Engineer: The surface in question lies on a plasmid stabilization protein from Campylobacterales, possibly a single domain of it, where a helix meets strands and loops. A three-helix minibinder of 70 residues covers it.

Target: MRIRRSSRFENELGEIIDYIAKDKKSAAKAFNRNLQSAIEKLIEHPSKGRLSEDGYRELVHKGYTVPYLIDDEVILILGIFNQNEWKQK

Starting binder: MSRSERRRIRRAAFRLFEQAGRLIDAAKRLRRRGRRKLTPAEIRATERARAVRFSPRHRQYVLSRLRALQ

Predicted starting complex, target first:
């Protein structure tokens, strides 16, 4: 199992990191380390994230949702969003 | 649905988010460097890219493809 991150994920994560860093740079670095560790654990537990009715999985971390897909030996990370921004009515 | 079709749909969903991210990043680089203002067409493209996860059209497209994998 390998992790592949979309450019959307990288862009959204960068915005979150920048937001946190405005208050405290060490908190932004810790957030990124903990988030990446949680994502890497999907290698051993790819089904850890909740399976949505729509077929993608969701890893929840610190009020953010990381939607992903399992494609053979690859975990495809689609993005990272605030929970309200991802679940549209 | 075949394994091949499911794989294509998953990869298409990933490409949609990948392309959206690349467009947003390119627009950010142009604005950040002060090169020029974005054209109306570029602004609209950026707005569409940012809406991929929340647009009913894009969300419904991705969801219909993901459902076909079940």
């Amino acid at each position: 199992m390998r992790i592949r991150r979309s450019s959307r994920f990288e862009n959204e994560l960068g915005e979150i990191i920048d937001y946190i860093a405005k208050d405290k740079k060490s908190a932004a670095k810790a957030f990124n380390r903990n988030l990446q560790s949680a994502i890497e654990k999907l290698i051993e537990h790819p089904s850890k994230g909740r399976l949505s009715e729509d077929g993608y999985r969701e890893l929840v971390h610190k009020g953010y949702t990381v939607p992903y897909l399992i494609d053979d030996e690859v975990i495809l990370i689609l993005g990272i969003f605030n929970q309200n921004e991802w679940k549209q009515k | 649905m075949s394994r091949s079709e499911r794989r294509r749909i998953r990869r298409a969903a990933f490409r949609l988010f990948e392309q959206a991210g690349r467009l947003i990043d390119a627009a950010k680089r142009l604005r950040r460097r002060g090169r020029r203002k974005l054209t109306p067409a570029e602004i609209r493209a950026t707005e569409r890219a940012r809406a991929v996860r929340f647009s009913p059209r894009h969300r419904q497209y991705v969801l219909s493809r993901l459902r076909a994998l079940q």

Analyst: All structures and binding effects here are computed, and none is measured. Each trial makes replacements in the incumbent, the best binder so far, and is compared with it. Residues are the binder's unless marked as the target's.

Engineer: What's the likely effect of F17→Y, in helix 1?

Analyst: Likely no real change, so the incumbent stays. Both rings rest against target R8 and L78. Tyrosine also reaches target F81, with no evident benefit.

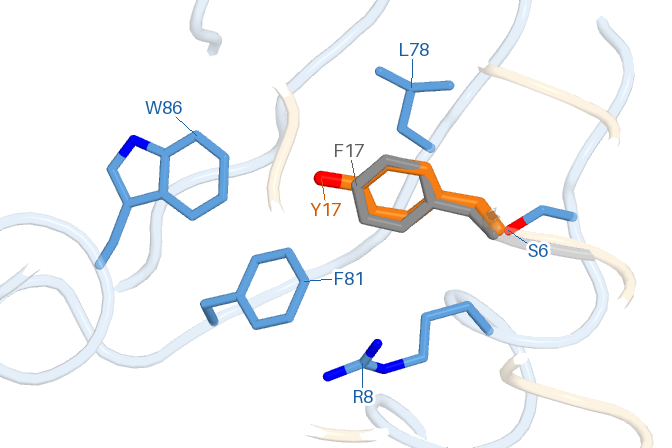
F17→Y beside target R8, L78 and F81, with the old side chain gray, the new one orange and target residues blue. Throughout, dashed lines are the polar contacts of just the one model drawn; the discussion ignores those that don't recur across predictions.

Engineer: Does a variant with R10→Q, F14→N and V52→I outperform the incumbent?

Analyst: No, it is predicted to do far worse, with no reliable placement on the target. Glutamine cannot keep R10's salt bridge to target D71, and small, polar asparagine seems ill suited to F14's site against target R4, R5, S6, L76 and L78. V52 only grazes target R8. The effects can't be separated.

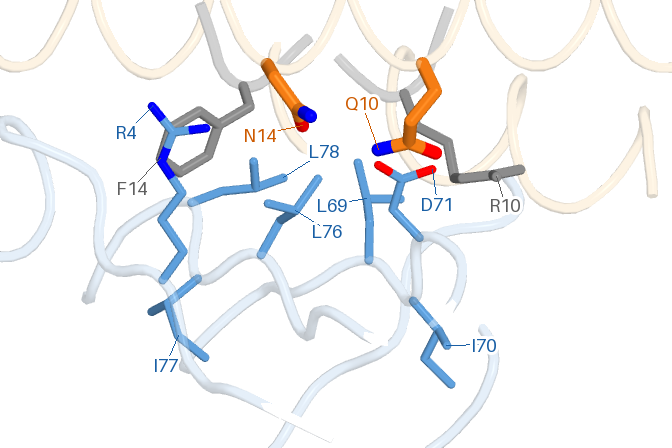
F14→N and R10→Q near target R4, D71 and L76, with the variant laid onto the earlier pose.

Engineer: Is F17→Y with V52→A likely to harm binding?

Analyst: Yes, likely severely, and no dependable complex emerges. Tyrosine alone is neutral, which implicates alanine in this pairing. V52's faint contact doesn't explain that, though it may support the binder's own fold.

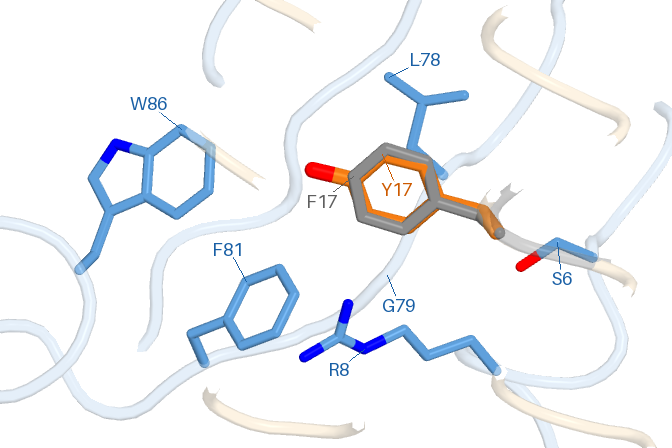
F17→Y with target R8, L78 and F81.

Engineer: Will L63→N and R67→F, in helix 3, let the binder engage more strongly?

Analyst: No, less strongly, by prediction. L63 lies against target D54 and Y56, and R67 forms a salt bridge with that aspartate. Neither new side chain holds a contact, and E18 newly touching target S6 apparently doesn't compensate.

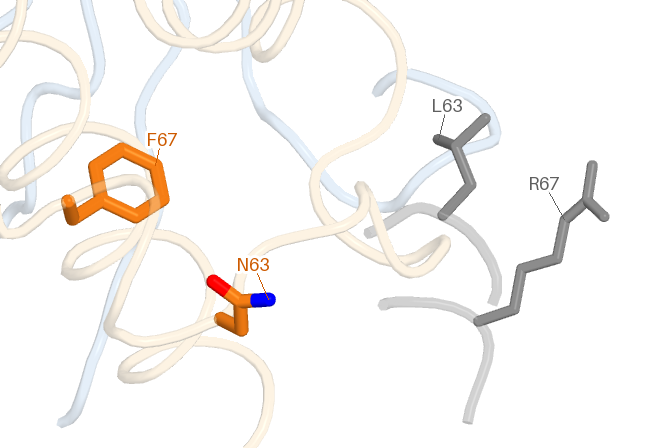
L63→N and R67→F, with the old binder laid onto the new pose and no target residue close enough to draw.

Engineer: Do K28→H, L63→A and R67→N weaken the interaction?

Analyst: Yes, greatly in the model, which leaves the binding position uncertain. Mostly uncharged histidine is a poor substitute in K28's salt bridge to target E15. The other replacements shorten helix 3's anchors, so both regions may suffer.

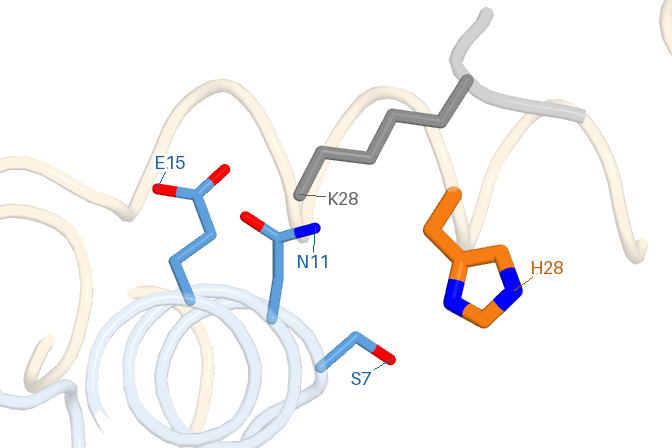
K28→H near target N11 and E15, with the variant laid onto the earlier pose.

Engineer: Is F17→Y with A45→I expected to increase affinity?

Analyst: Yes, an increase is expected, and this becomes the incumbent. Y17 again adds target F81, while position 45 has no lasting contact before or after. R53 leaves target W86, gaining a salt bridge to target E15 and a backbone hydrogen bond to target R8; K28 loses its packing on that glutamate. Since tyrosine alone changes little, I45 may help indirectly by settling helix 2.

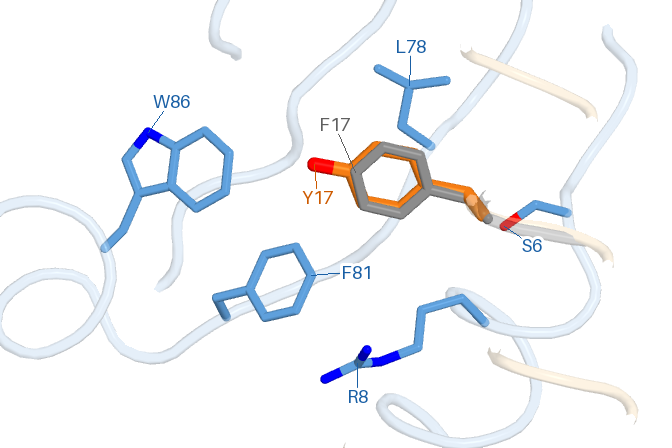
F17→Y among target R8, L78 and F81.

Engineer: What's the likely effect of A13→G and L63→Y?

Analyst: Likely a large loss. A13's light touch on target L69 and L78 disappears, as does L63's packing on target D54 and Y56. Glycine may loosen helix 1, and tyrosine may not fit where leucine does.

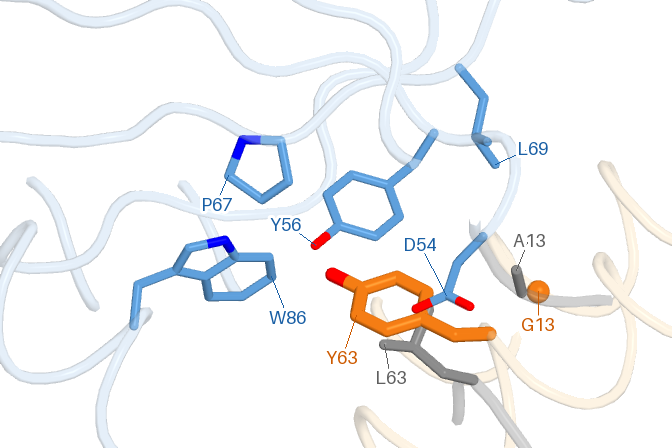
L63→Y and A13→G with target D54, Y56 and L69.

Engineer: Does R7→K with E18→Q beat the incumbent?

Analyst: No, the prediction is far poorer, without a trustworthy binding arrangement. R7 only skims target D71 and D72 here, while E18 hydrogen-bonds to the side chain and backbone of target S7. A carboxylate may suit that helix start better than an amide, but neither replacement is isolated.

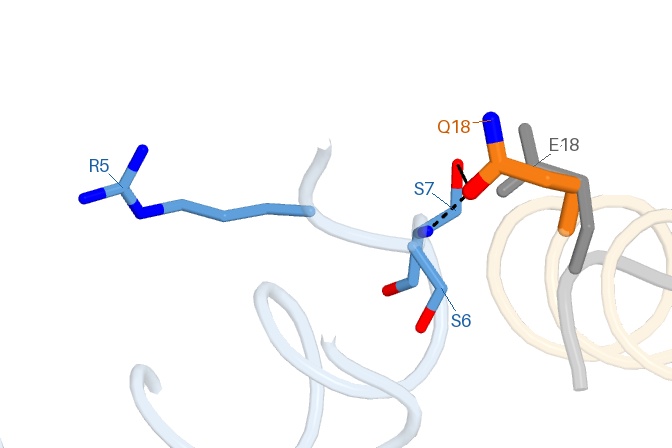
E18→Q beside target R5, S6 and S7.

Engineer: Are F14→Q and V52→Y likely to be harmful?

Analyst: Yes, likely very harmful, with no clear docking position. Glutamine removes the ring lying on target L76 and L78. V52's backbone now hydrogen-bonds to target R8, and a bulky tyrosine could disturb that geometry.

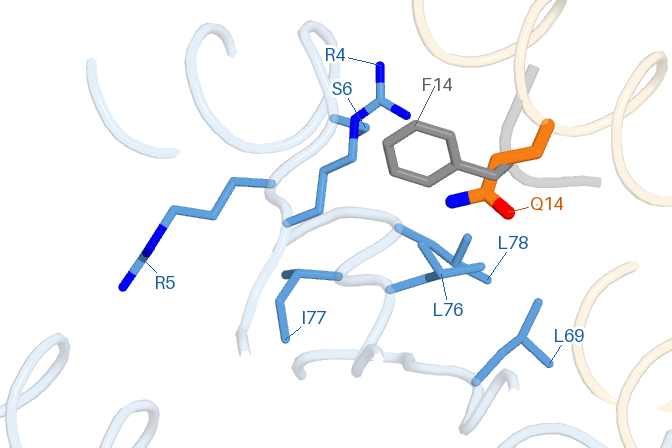
F14→Q near target R4, L76 and L78, with the variant laid onto the earlier pose.

Engineer: Will Q19→E and H58→W strengthen engagement?

Analyst: Yes, stronger binding is predicted, and both carry forward. Position 19 stays off the interface, and W58 merely brushes target R8, as histidine does. E18 gains packing on target S6 and Q70 on target E53, but E18 loses a hydrogen bond to target S7, and R53 loses its bond to target R8 and packing on target E15. These shifts don't clearly explain the gain.

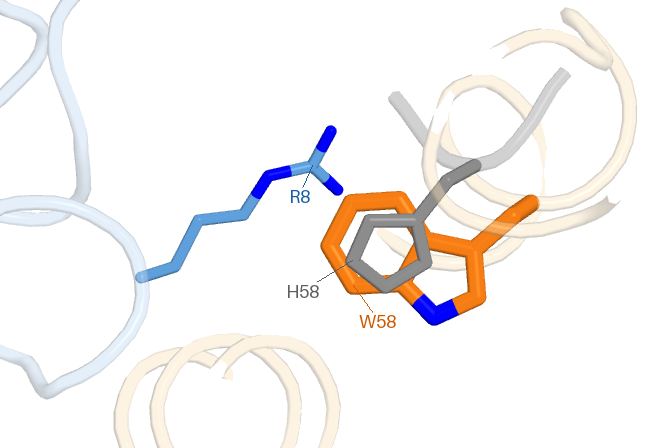
H58→W beside target R8.

Engineer: Does A13→I weaken the interaction?

Analyst: No, the modelled interaction tightens, giving a new incumbent. Alanine scarcely reaches target L69, whereas isoleucine packs against target L69 and L78. Filling that hydrophobic space apparently outweighs the packing lost by L63, R67 and Q70 on target Y56, D54 and E53, respectively.

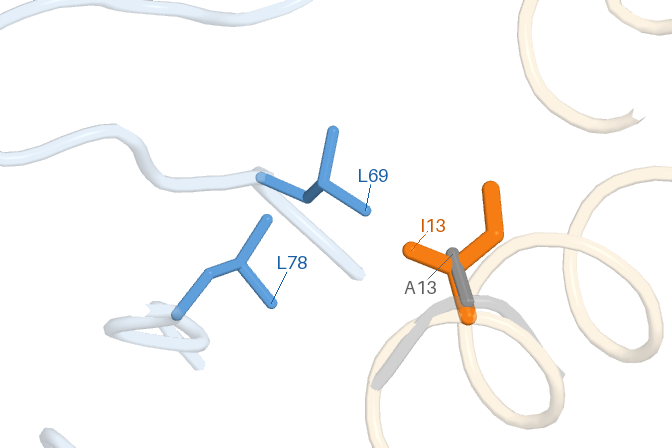
A13→I with target L69 and L78.

Engineer: Should G21→K and L63→K increase affinity?

Analyst: No, a steep decrease is expected, and the binder finds no convincing placement. G21 sits just against target S7 and R8, where lysine could bring crowding and charge repulsion. Leucine's packing on target D54 is also given up.

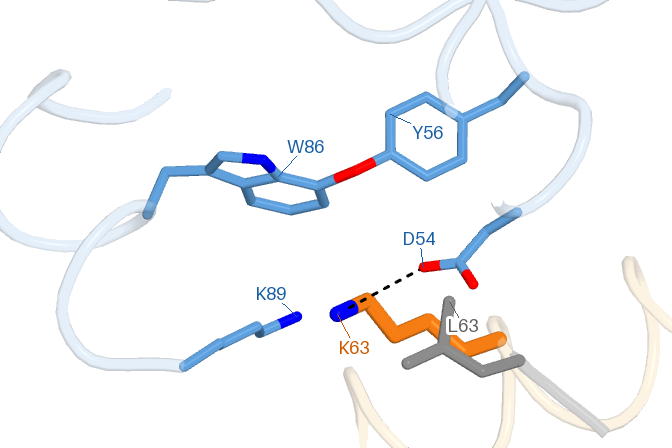
L63→K near target D54, Y56 and W86.

Engineer: What are D25→T, K28→P and R53→N likely to do?

Analyst: They likely cost a great deal of binding. D25 and K28 lose their hydrogen bonds to target N11, and K28 and R53 their salt bridges to target E15. N53 hydrogen-bonds to target R8, but V52's backbone no longer does. Proline may also distort helix 1.

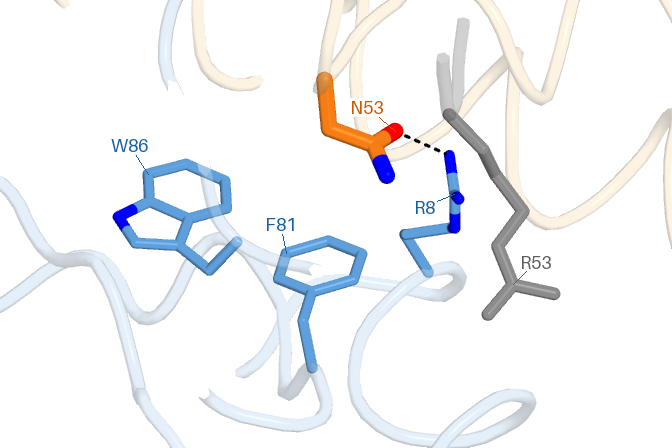
R53→N near target R8, F81 and W86, with the old binder laid onto the new pose.

Engineer: Do F14→M, G21→A and V52→E outperform the incumbent?

Analyst: No, they are predicted to fall far short, with the complex left in doubt. Methionine lacks F14's flat face for the patch around target L76. Alanine adds bulk beside target S7 and R8, and glutamate puts charge in valine's place. Any could contribute.

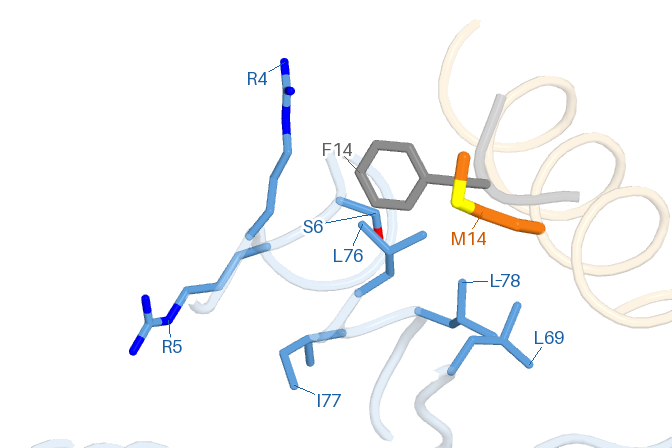
F14→M with target R4, L76 and L78.

Engineer: Are E18→I, A20→D and V52→L likely to hurt?

Analyst: Yes, likely badly, and no credible bound structure results. Isoleucine's side chain cannot hydrogen-bond to target S7 as glutamate's does. A20 lightly touches target R8 and V52's backbone bonds to it, so changes there may upset a close fit.

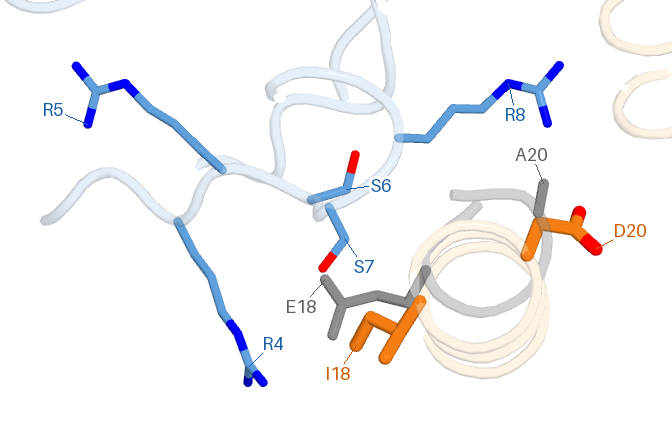
E18→I and A20→D near target S6, S7 and R8.

Engineer: Will I24→V and V52→D give a stronger hold?

Analyst: No, a much weaker one is predicted. V24 still packs on target N11, but D52 loses the backbone hydrogen bond to target R8, despite its complementary charge. L63 gains target W86. The lost bond is a plausible cause, though not an isolated one.

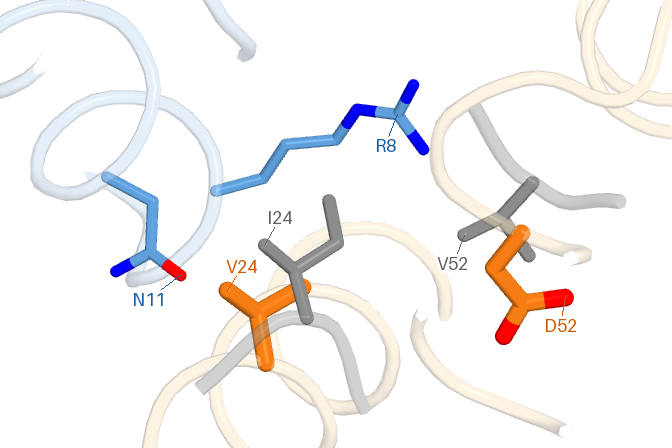
I24→V and V52→D with target R8 and N11.

Engineer: Do S4→A, A12→E and D25→A weaken the interaction?

Analyst: No, it is predicted to tighten, and all are kept. Positions 4 and 12 make no persistent contact either way, and A25 gives up the hydrogen bond to target N11, just grazing it. Contacts don't explain the gain; alanine's preference for helices might contribute.

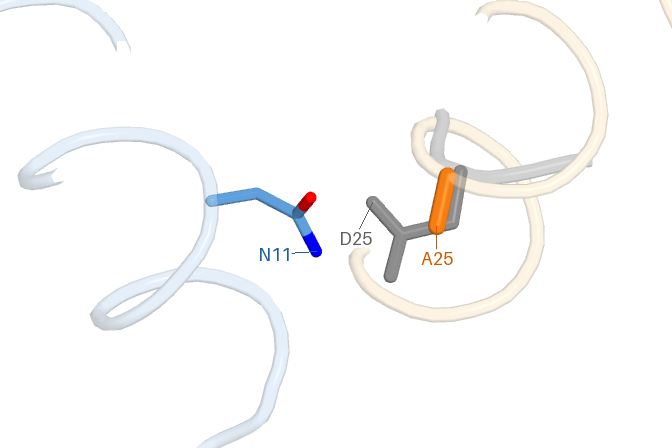
D25→A beside target N11.

Engineer: Which design is best overall?

Analyst: This last incumbent, which has a confidently modelled interface and is predicted to bind far better than the start. It carries S4→A, A12→E, A13→I, F17→Y, Q19→E, D25→A, A45→I and H58→W.

Final binder: MSRAERRRIRREIFRLYEEAGRLIAAAKRLRRRGRRKLTPAEIRITERARAVRFSPRWRQYVLSRLRALQ

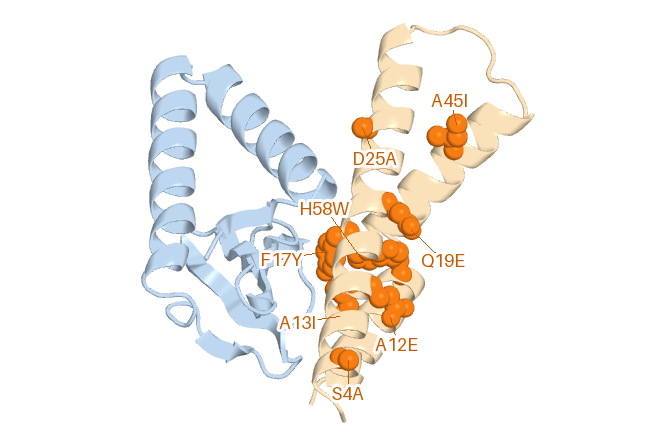
The final complex, with the target pale blue, the binder pale orange and side chains that differ from the start as orange spheres.

Engineer: What does this target want from a binder?

Analyst: The predictions favor a hydrophobic center on helix 1: isoleucine at 13 against target L69 and L78, phenylalanine at 14 against target R4 through S6 and L76, and an aromatic ring at 17 against target R8 and L78. Only I13 improves the prediction as a lone replacement.

Around that center, they favor R7, R10 and R11 pairing with target D71 and D72, K28 and R53 pairing with target E15, and E18 hydrogen-bonding to target S7. G21 and I24 meet target N11, where D25's bond seems dispensable. V52's backbone and W58 meet target R8, and L63 rests on target D54.

The predictions argue against losing the ring at 14, enlarging G21, removing the salt bridges, or replacing V52 or L63. Those warnings come from combined replacements, so they are less certain for any single position.